Mutating a nanobody against a bacterial DUF427 protein

The target is a DUF427 domain-containing protein from bacteria: MPRAIWNGRVIAESDDTVVVEGNHYFPRDAVRSEYLRASEKHTICVWKGRASYFSLQAEDERAEDAAWFYPKPFRPAARIGGRVAFGSGITIGE

The starting binder is a nanobody, numbered sequentially along its chain: QVQLQESGGGLVQAGGSLRLSCAASGRFDLIKDMGWFRQAPGTEREFVAAIVLKTGRTYYADSVKGRFTISIDKAKNTVYLQMNSLKPEDTAVYYCAAEVWIGYNDYYVYWGQGTQVTVSS

Co-folded model of the target and the binder:
């Protein structure tokens, strides 16, 4: 079962991830929302679409823009729509 | 830094064909993906086709699949869009886009100036 681990915390866990370009995309309801903070960062992928970001926060620890998702992906990336992936500071364990 | 220059647009009758070119210059060694987008008056810019430079994998919008083909000539750092069986609905400004690595895990999308494609009935 894939798990996203940040600073020793399991922030997401699911058997239902989609892997695209080496990133695990977790169902939104598998992500522990208490760690998520809103971000205004957006990026564009030429075939996935426009990504929106979350920062991670727990107590005094913060990772800026460490999670992303595609709320309205282009058709080729439809299966990751709304799913959340995590950046290099987060480890994916099984 | 990457510069993109589109060419090959023009006026064509429905059922005809056009080939668009997008020449990339600058740090093309940092380009991950390239693609084509289009925008008709009064609409949002929409995805048309993309190619992953490392693997050659291609992606298409449903509206153009089977009619358009994206390809690359790596020796010329040029991406092409072969557009066959053109319809009036394909009338738009076509933009080339490149997703370029800019450091660590960051990428930026560079856009060309656009080339007009007009399909008459």
């Amino acid at each position: 079962m894939p798990r996203a681990i940040w600073n020793g915390r399991v922030i997401a866990e699911s058997d239902d991830t989609v892997v695209v370009e080496g990133n695990h995309y977790f169902p939104r309801d598998a992500v522990r929302s208490e760690y998520l903070r809103a971000s205004e960062k957006h990026t564009i992928c030429v075939w996935k679409g426009r990504a929106s970001y979350f920062s991670l926060q727990a107590e005094d620890e913060r990772a800026e823009d460490a999670a992303w998702f595609y709320p309205k992906p282009f058709r080729p990336a439809a299966r990751i729509g709304g799913r959340v992936a995590f950046g290099s500071g987060i480890t994916i364990g099984e | 830094q990457v510069q993109l220059q589109e060419s090959g647009g023009g006026l064509v009758q429905a059922g005809g064909s056009l080939r668009l070119s997008c020449a990339a210059s600058g740090r093309f060694d940092l380009i991950k993906d390239m693609g084509w987008f289009r925008q008709a008056p009064g609409t949002e810019r929409e995805f048309v086709a993309a190619i992953v430079l490392k693997t050659g994998r291609t992606y298409y919008a449903d509206s153009v699949k089977g009619r358009f083909t994206i390809s690359i000539d790596k020796a010329k750092n040029t991406v092409y869009l072969q557009m066959n069986s053109l319809k009036p609905e394909d009338t738009a400004v076509y933009y080339c886009a490149a997703e370029v690595w800019i450091g660590y895990n960051d990428y930026y999308v560079y856009w060309g100036q656009g080339t007009q494609v007009t399909v008459s009935s």

All structures and binding outcomes described here are computed predictions, not measurements.

Q: Is a binder carrying K32M and V109P expected to keep, gain or lose binding?

A: It is likely to lose a great deal. In the starting design, K32 in CDR1 forms a salt bridge with target E21, and V109 in CDR3 rests against target I44 and V46. Methionine removes the charge and proline constrains the backbone. Either could be responsible, and the variant has no reliable bound model to tell them apart.

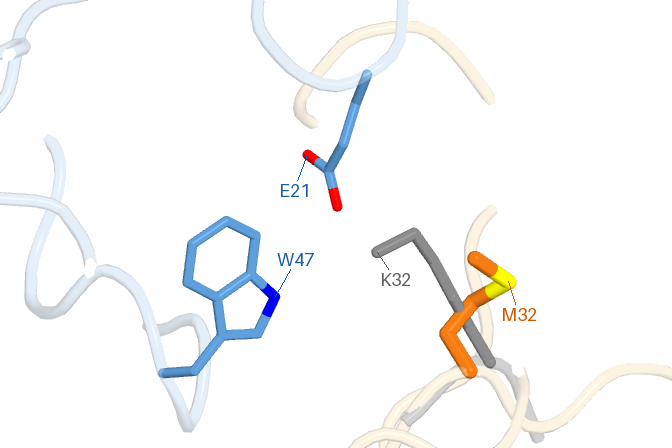
K32M is shown near target E21 and W47, with the old side chain gray, the new one orange and the target's residues blue. Dashes in these pictures mark polar contacts in a single prediction; the text goes by what most predictions agree on, which may be fewer bonds.

Q: Is the interaction with the target likely to be reinforced by D33E?

A: No, it is likely to be badly undermined. Binder D33 in CDR1 touches target V46 and lies near the negative charge of target E21. The variant cannot be placed with confidence, but a longer acid may crowd V46 or bring the like charges closer.

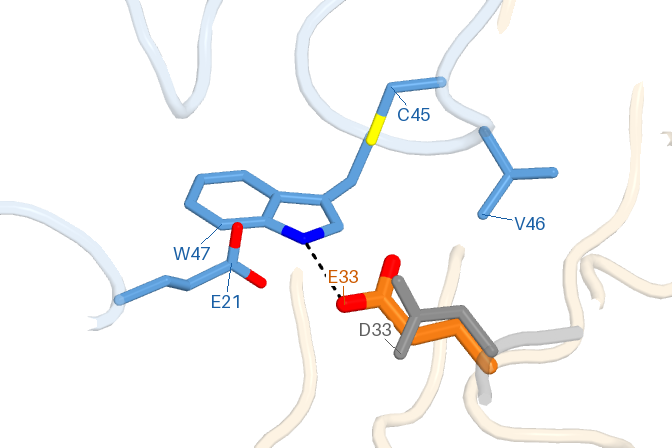
D33E is shown with target E21, C45, V46 and W47.

Q: Is Y59W a neutral change as far as binding goes?

A: No, it is predicted to be highly detrimental. Binder Y59 in CDR2 lies against target W47 and P76, both good partners for an aromatic ring. Tryptophan is also aromatic, yet no dependable complex emerges, suggesting that its larger ring fits poorly.

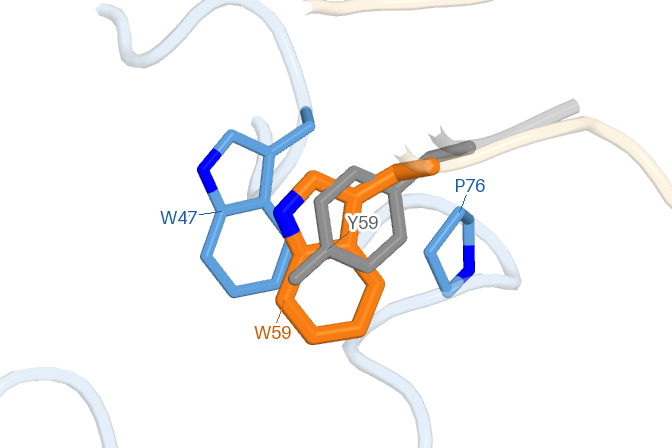
Y59W appears beside target W47 and P76.

Q: Following Y108A and V109N, how does the binder compare with the best design so far?

A: It is predicted to bind comparably, so the starting design stays. In CDR3, position 108 has no lasting target contact as either tyrosine or alanine. N109 gives up valine's contact with target V46, but still touches target I44 and adds a hydrogen bond to its backbone. The mutations could each be neutral, or their effects could cancel.

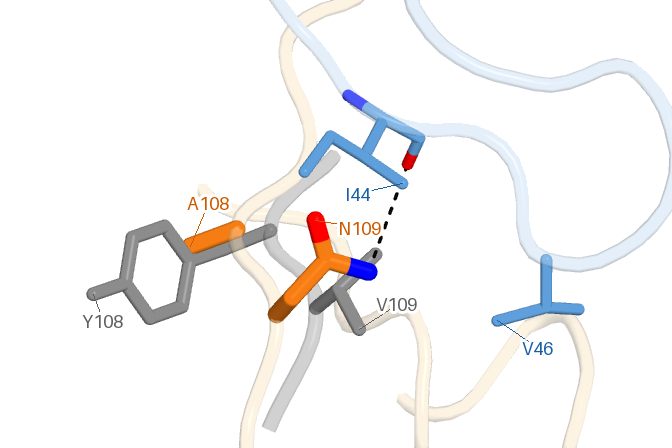
V109N and Y108A are shown with target I44 and V46.

Q: Should we expect the E99W variant to keep, gain or lose binding?

A: It is likely to lose binding. Binder E99 in CDR3 touches target C45 and hydrogen-bonds to the backbone of target V46. Tryptophan's placement is uncertain, but it probably sacrifices that bond, since its bulky side chain has no oxygen to accept it.

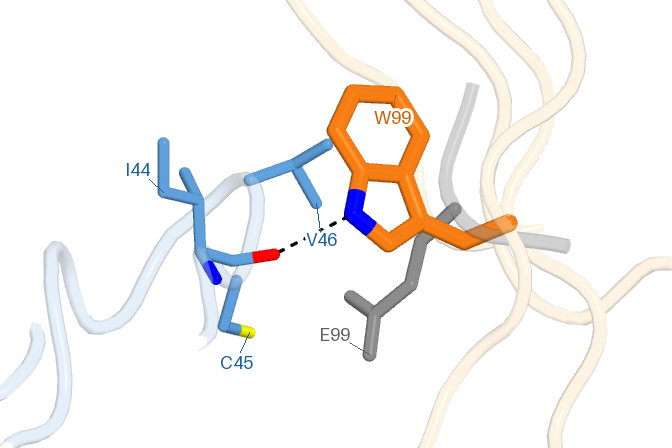
E99W is shown alongside target I44, C45 and V46.

Q: Is Y59M likely to strengthen the interaction?

A: No, it is likely to weaken it, and the bound arrangement becomes uncertain. Methionine is hydrophobic, but its flexible chain may be a poor substitute for the flat ring that tyrosine offers target W47 and P76.

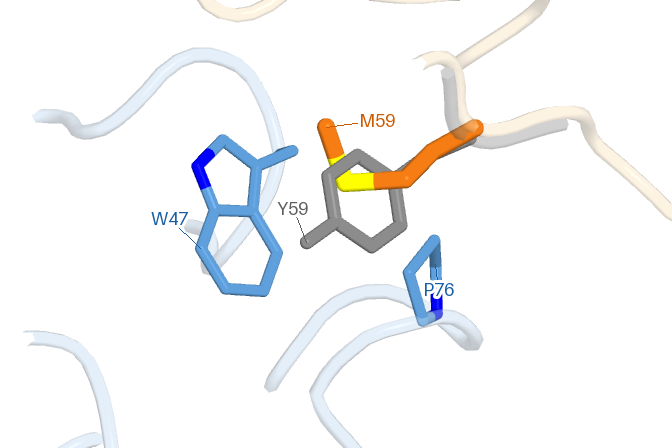
Y59M is drawn with target W47 and P76.

Q: Are Y59E and V109W, taken together, neutral for binding?

A: No, they are predicted to be very harmful. Glutamate puts a charge where the binder's tyrosine meets target W47 and P76, while tryptophan adds bulk where valine meets target I44 and V46. Without a trustworthy bound structure, the loss cannot be traced to either one.

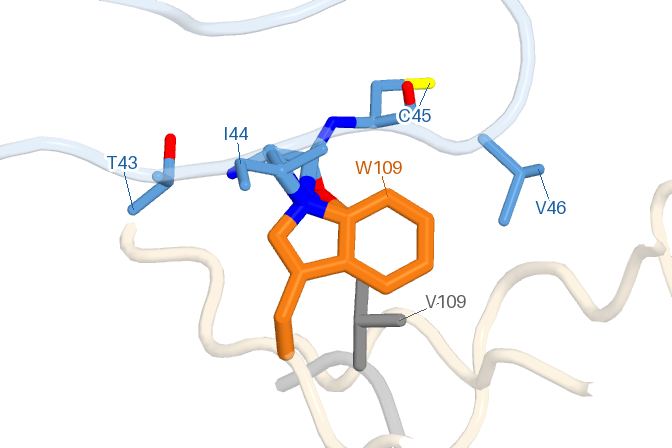
V109W is shown with target T43, I44, C45 and V46.

Q: After Y59I, how does binding compare with that of the best design so far?

A: It is predicted to be worse, with no clear docking position. Isoleucine is shorter than tyrosine and branches near the backbone, so it may fail to span target W47 and P76. As with methionine, hydrophobic character alone seems insufficient.

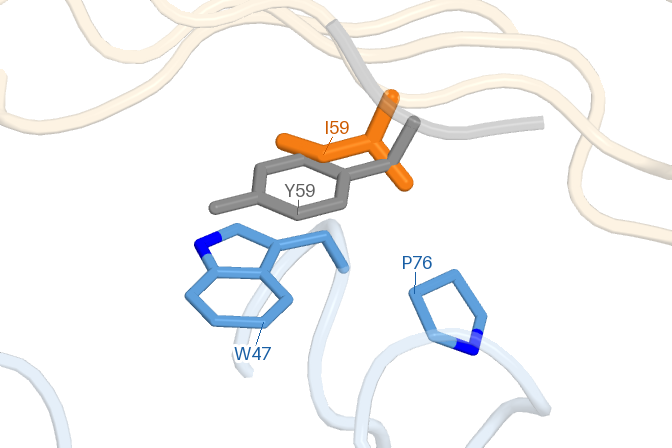
Y59I appears next to target W47 and P76.

Q: Is the D33F variant expected to keep, gain or lose binding?

A: It is likely to lose heavily. Phenylalanine removes the binder's like charge near target E21 and could in principle pack against target V46, yet no convincing complex results. Together with D33E, this suggests that position 33 has little room for a larger side chain.

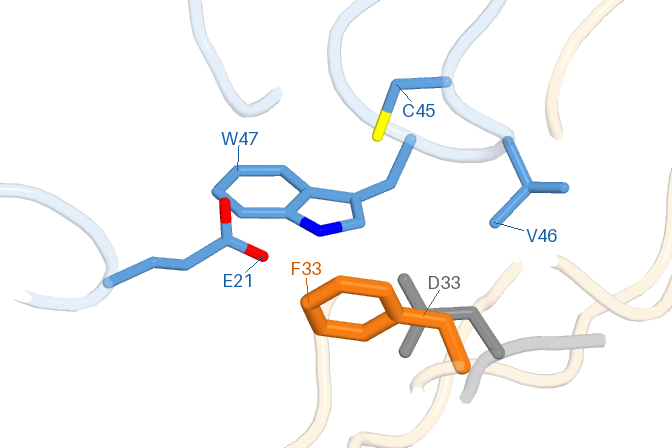
D33F is drawn among target E21, C45, V46 and W47.

Q: Are A50T and Y59R likely to reinforce the interaction?

A: No, they are likely to undermine it. Binder A50 in CDR2 only grazes target V46 and W47, and threonine adds a polar branch there. Arginine replaces the ring lying on target W47 and P76 with a long, charged chain. The new contacts are uncertain, and either mutation could contribute.

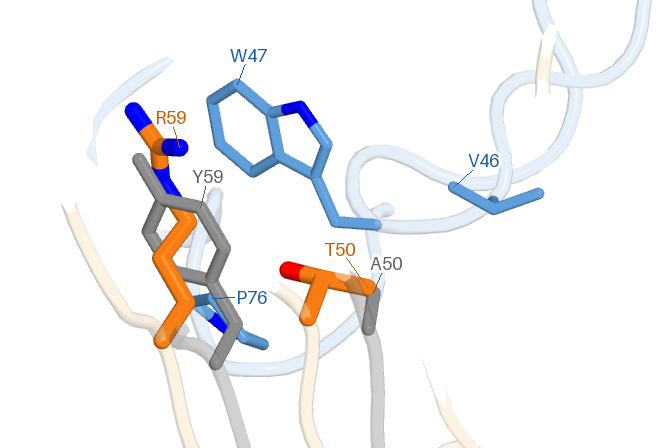
Y59R and A50T are shown with target V46, W47 and P76.

Q: Is the combination of D33K and V52F neutral for binding?

A: No, it is predicted to be strongly detrimental. Lysine at binder position 33 might be expected to attract target E21, and phenylalanine might build on the faint contact between V52 in CDR2 and target W47. Both add bulk, however, which may outweigh any benefit. No reliable bound model is available to check this.

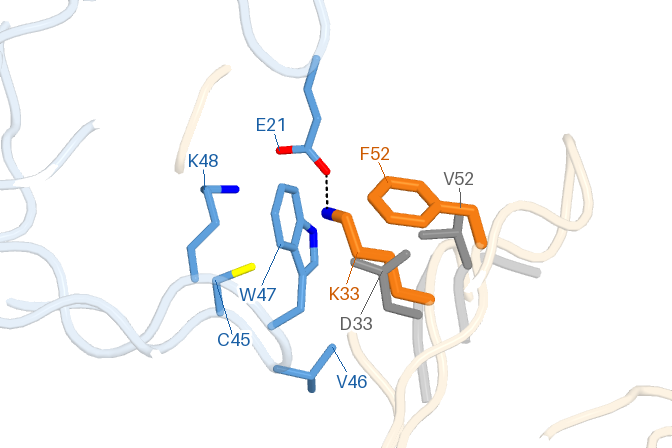
D33K and V52F appear with target E21, V46, W47 and K48.

Q: Following D106W, how does the binder compare with the best design so far?

A: It is predicted to bind worse. Binder D106 in CDR3 forms a salt bridge with target K41, which tryptophan cannot preserve. The variant's position on the target is unresolved, so lost polar contact and added bulk are both plausible causes.

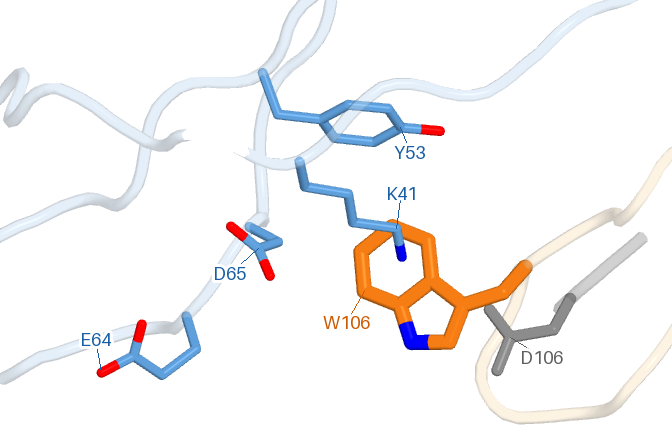
D106W is shown with target K41, Y53, E64 and D65.

Q: Would the Y59D variant be expected to keep, gain or lose binding?

A: A large loss is likely, and the binder finds no well-defined position. Aspartate is short and charged, so it probably cannot cover the nonpolar surfaces of target W47 and P76, and burying it there would mean stripping away tightly held water.

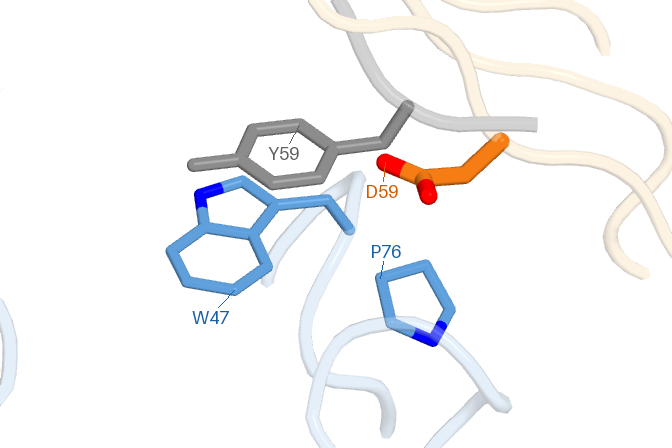
Y59D is drawn beside target W47 and P76.

Q: Is the interaction likely to be strengthened by D33Y with Y59R?

A: No, it is likely to be greatly weakened. The pair puts a large ring near target V46 and removes the one against target W47 and P76. No credible complex separates their effects, though the loss agrees with earlier trials at both binder positions.

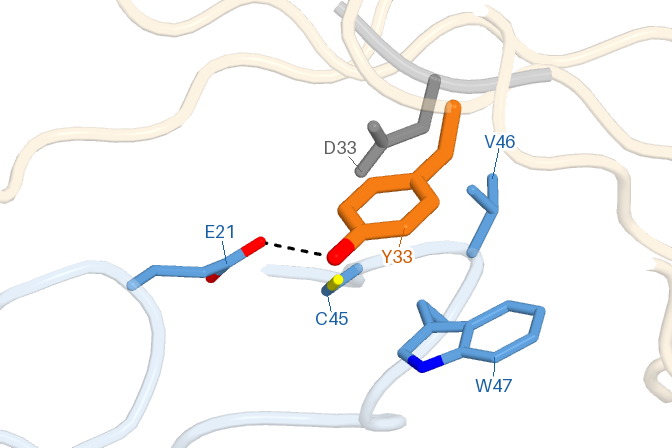
D33Y appears with target E21, C45, V46 and W47.

Q: Is A50Y a neutral mutation as far as binding goes?

A: No, it is predicted to be severely detrimental. The binder's alanine only brushes target V46 and W47, but a light contact need not mean there is space to fill. Tyrosine may hold the surfaces apart, although its placement is too uncertain to confirm that.

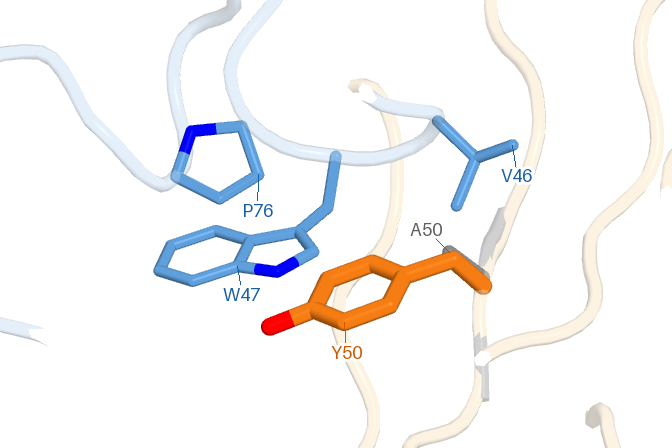
A50Y is shown near target V46, W47 and P76.

Q: With V109N alone, how does the binder compare with the best design so far?

A: It is predicted to bind better, and V109N is carried forward. Valine touches target I44 and V46, whereas asparagine keeps the I44 contact and hydrogen-bonds to that residue's backbone, something a valine side chain cannot do. Elsewhere in CDR3, binder N105 gains a hydrogen bond to target Y53. The earlier tie with Y108A included suggests that losing binder Y108 offsets this benefit, perhaps because it supports the loop.

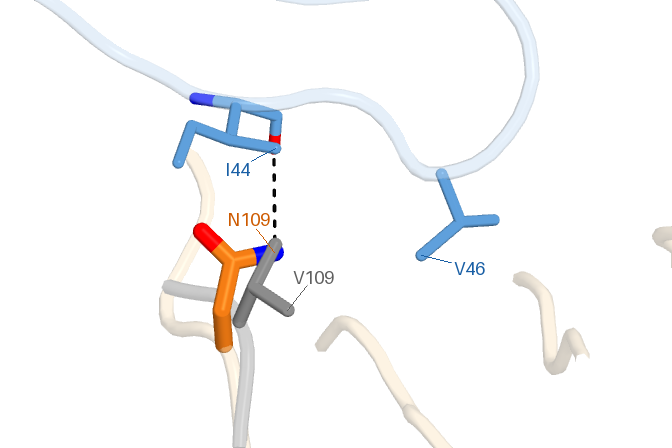
V109N is drawn with target I44 and V46.

Q: With E99D added, is the binder expected to keep, gain or lose binding?

A: It is likely to gain a great deal, and E99D joins V109N in the best design so far. Glutamate here touches target C45 and V46 and hydrogen-bonds to the V46 backbone. Aspartate keeps the bond and the V46 packing but no longer rests on C45. The contacts alone do not explain so large a gain. A shorter, less flexible acid may make the same bond with less strain.

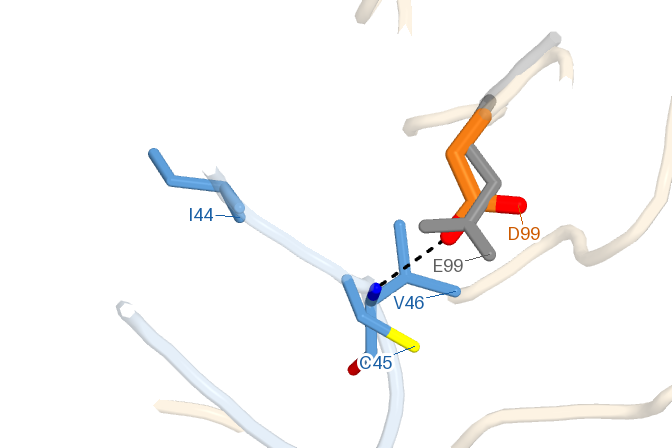
E99D appears alongside target I44, C45 and V46.

Q: Is the interaction likely to be reinforced by V100A and D106N?

A: No, it is likely to be undermined, and the pair is set aside. In CDR3, neither valine nor alanine at position 100 makes steady contact with the target. N106 replaces the salt bridge to target K41 with a hydrogen bond. The loss could come from that exchange or from alanine giving the loop less internal support.

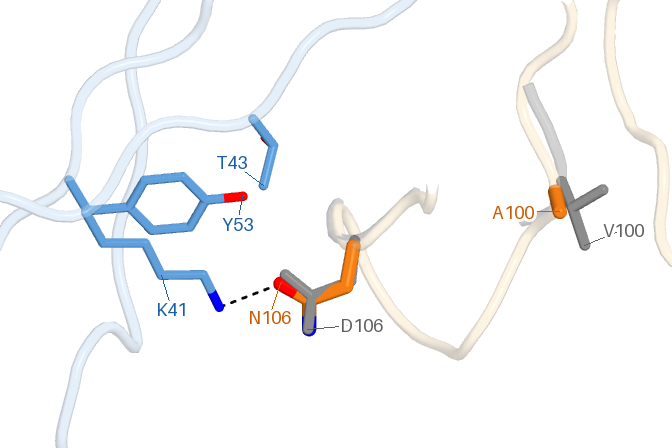
D106N and V100A are shown with target K41, T43 and Y53.

Q: Are W101Y and D106N together a neutral change for binding?

A: No, they are predicted to be beneficial, and both are kept. Binder N106 again trades the salt bridge with target K41 for a hydrogen bond. Position 101 in CDR3 has no persistent target contact before or after, but binder N105 now packs against target Y70, which may reflect an adjustment of the loop. D106N is never tested alone, so neither mutation can take the credit. Its presence in both a losing and a winning pair suggests that the accompanying mutation matters.

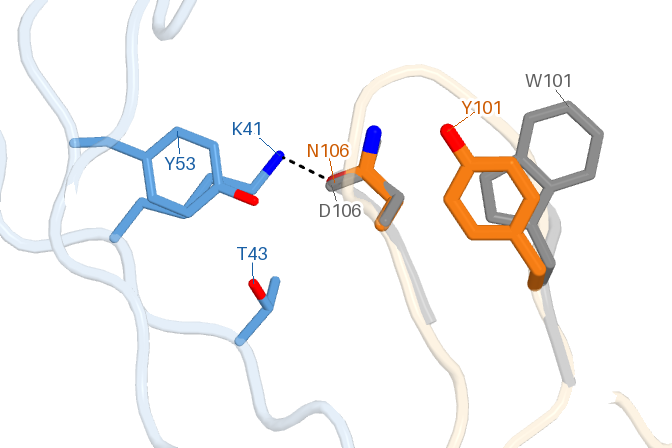
D106N and W101Y are shown with target K41, T43 and Y53.

The best design overall carries E99D, W101Y, D106N and V109N. It has a confidently modelled interface and is predicted to bind far better than the start: QVQLQESGGGLVQAGGSLRLSCAASGRFDLIKDMGWFRQAPGTEREFVAAIVLKTGRTYYADSVKGRFTISIDKAKNTVYLQMNSLKPEDTAVYYCAADVYIGYNNYYNYWGQGTQVTVSS

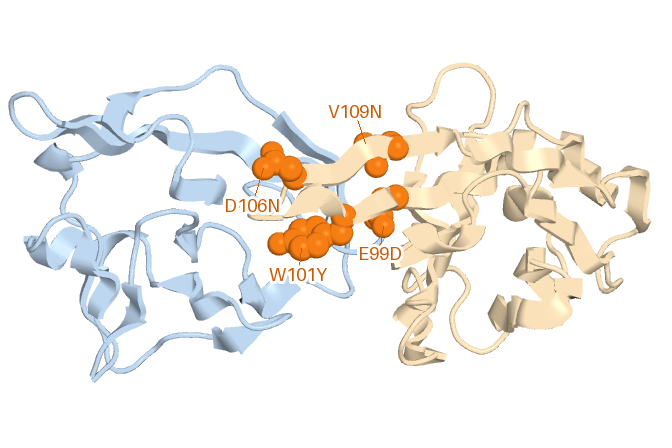
The whole final complex is shown with the target pale blue, the binder pale orange and the side chains that differ from the start as orange spheres.

Q: What does this target want from a binder?

A: The predictions favor a close-fitting nonpolar surface over target V46, W47, F74 and P76. The binder supplies it through framework F37 and F47, a small alanine at 50 and a tyrosine at 59 that no tested replacement matches. The short D33 is also preferred over every alternative tried, despite its nearness to target E21. Salt bridges join binder K32 to target E21 and binder D62 to target R75, though neither is tested in isolation.

In CDR3, the predictions favor short polar side chains that reach the target's backbone: aspartate at 99 for target V46 and asparagine at 109 for target I44. Binder Y101 and N106 are favored as a pair, with N106 keeping a polar link to target K41. In the final model, binder N105 hydrogen-bonds to target T43, K48, Y53, W68 and Y70, binder Y104 rests on target G87 and S88, and binder Y107 lies against target I44 and C45 while bonding to target K48. No trial mutates these positions.

The predictions argue against extra bulk at binder positions 33 and 50, tryptophan at 99 or 106, and replacing Y59. They also suggest caution in trimming binder V100 or Y108 to alanine, since loop residues may matter even without steady contact with the target.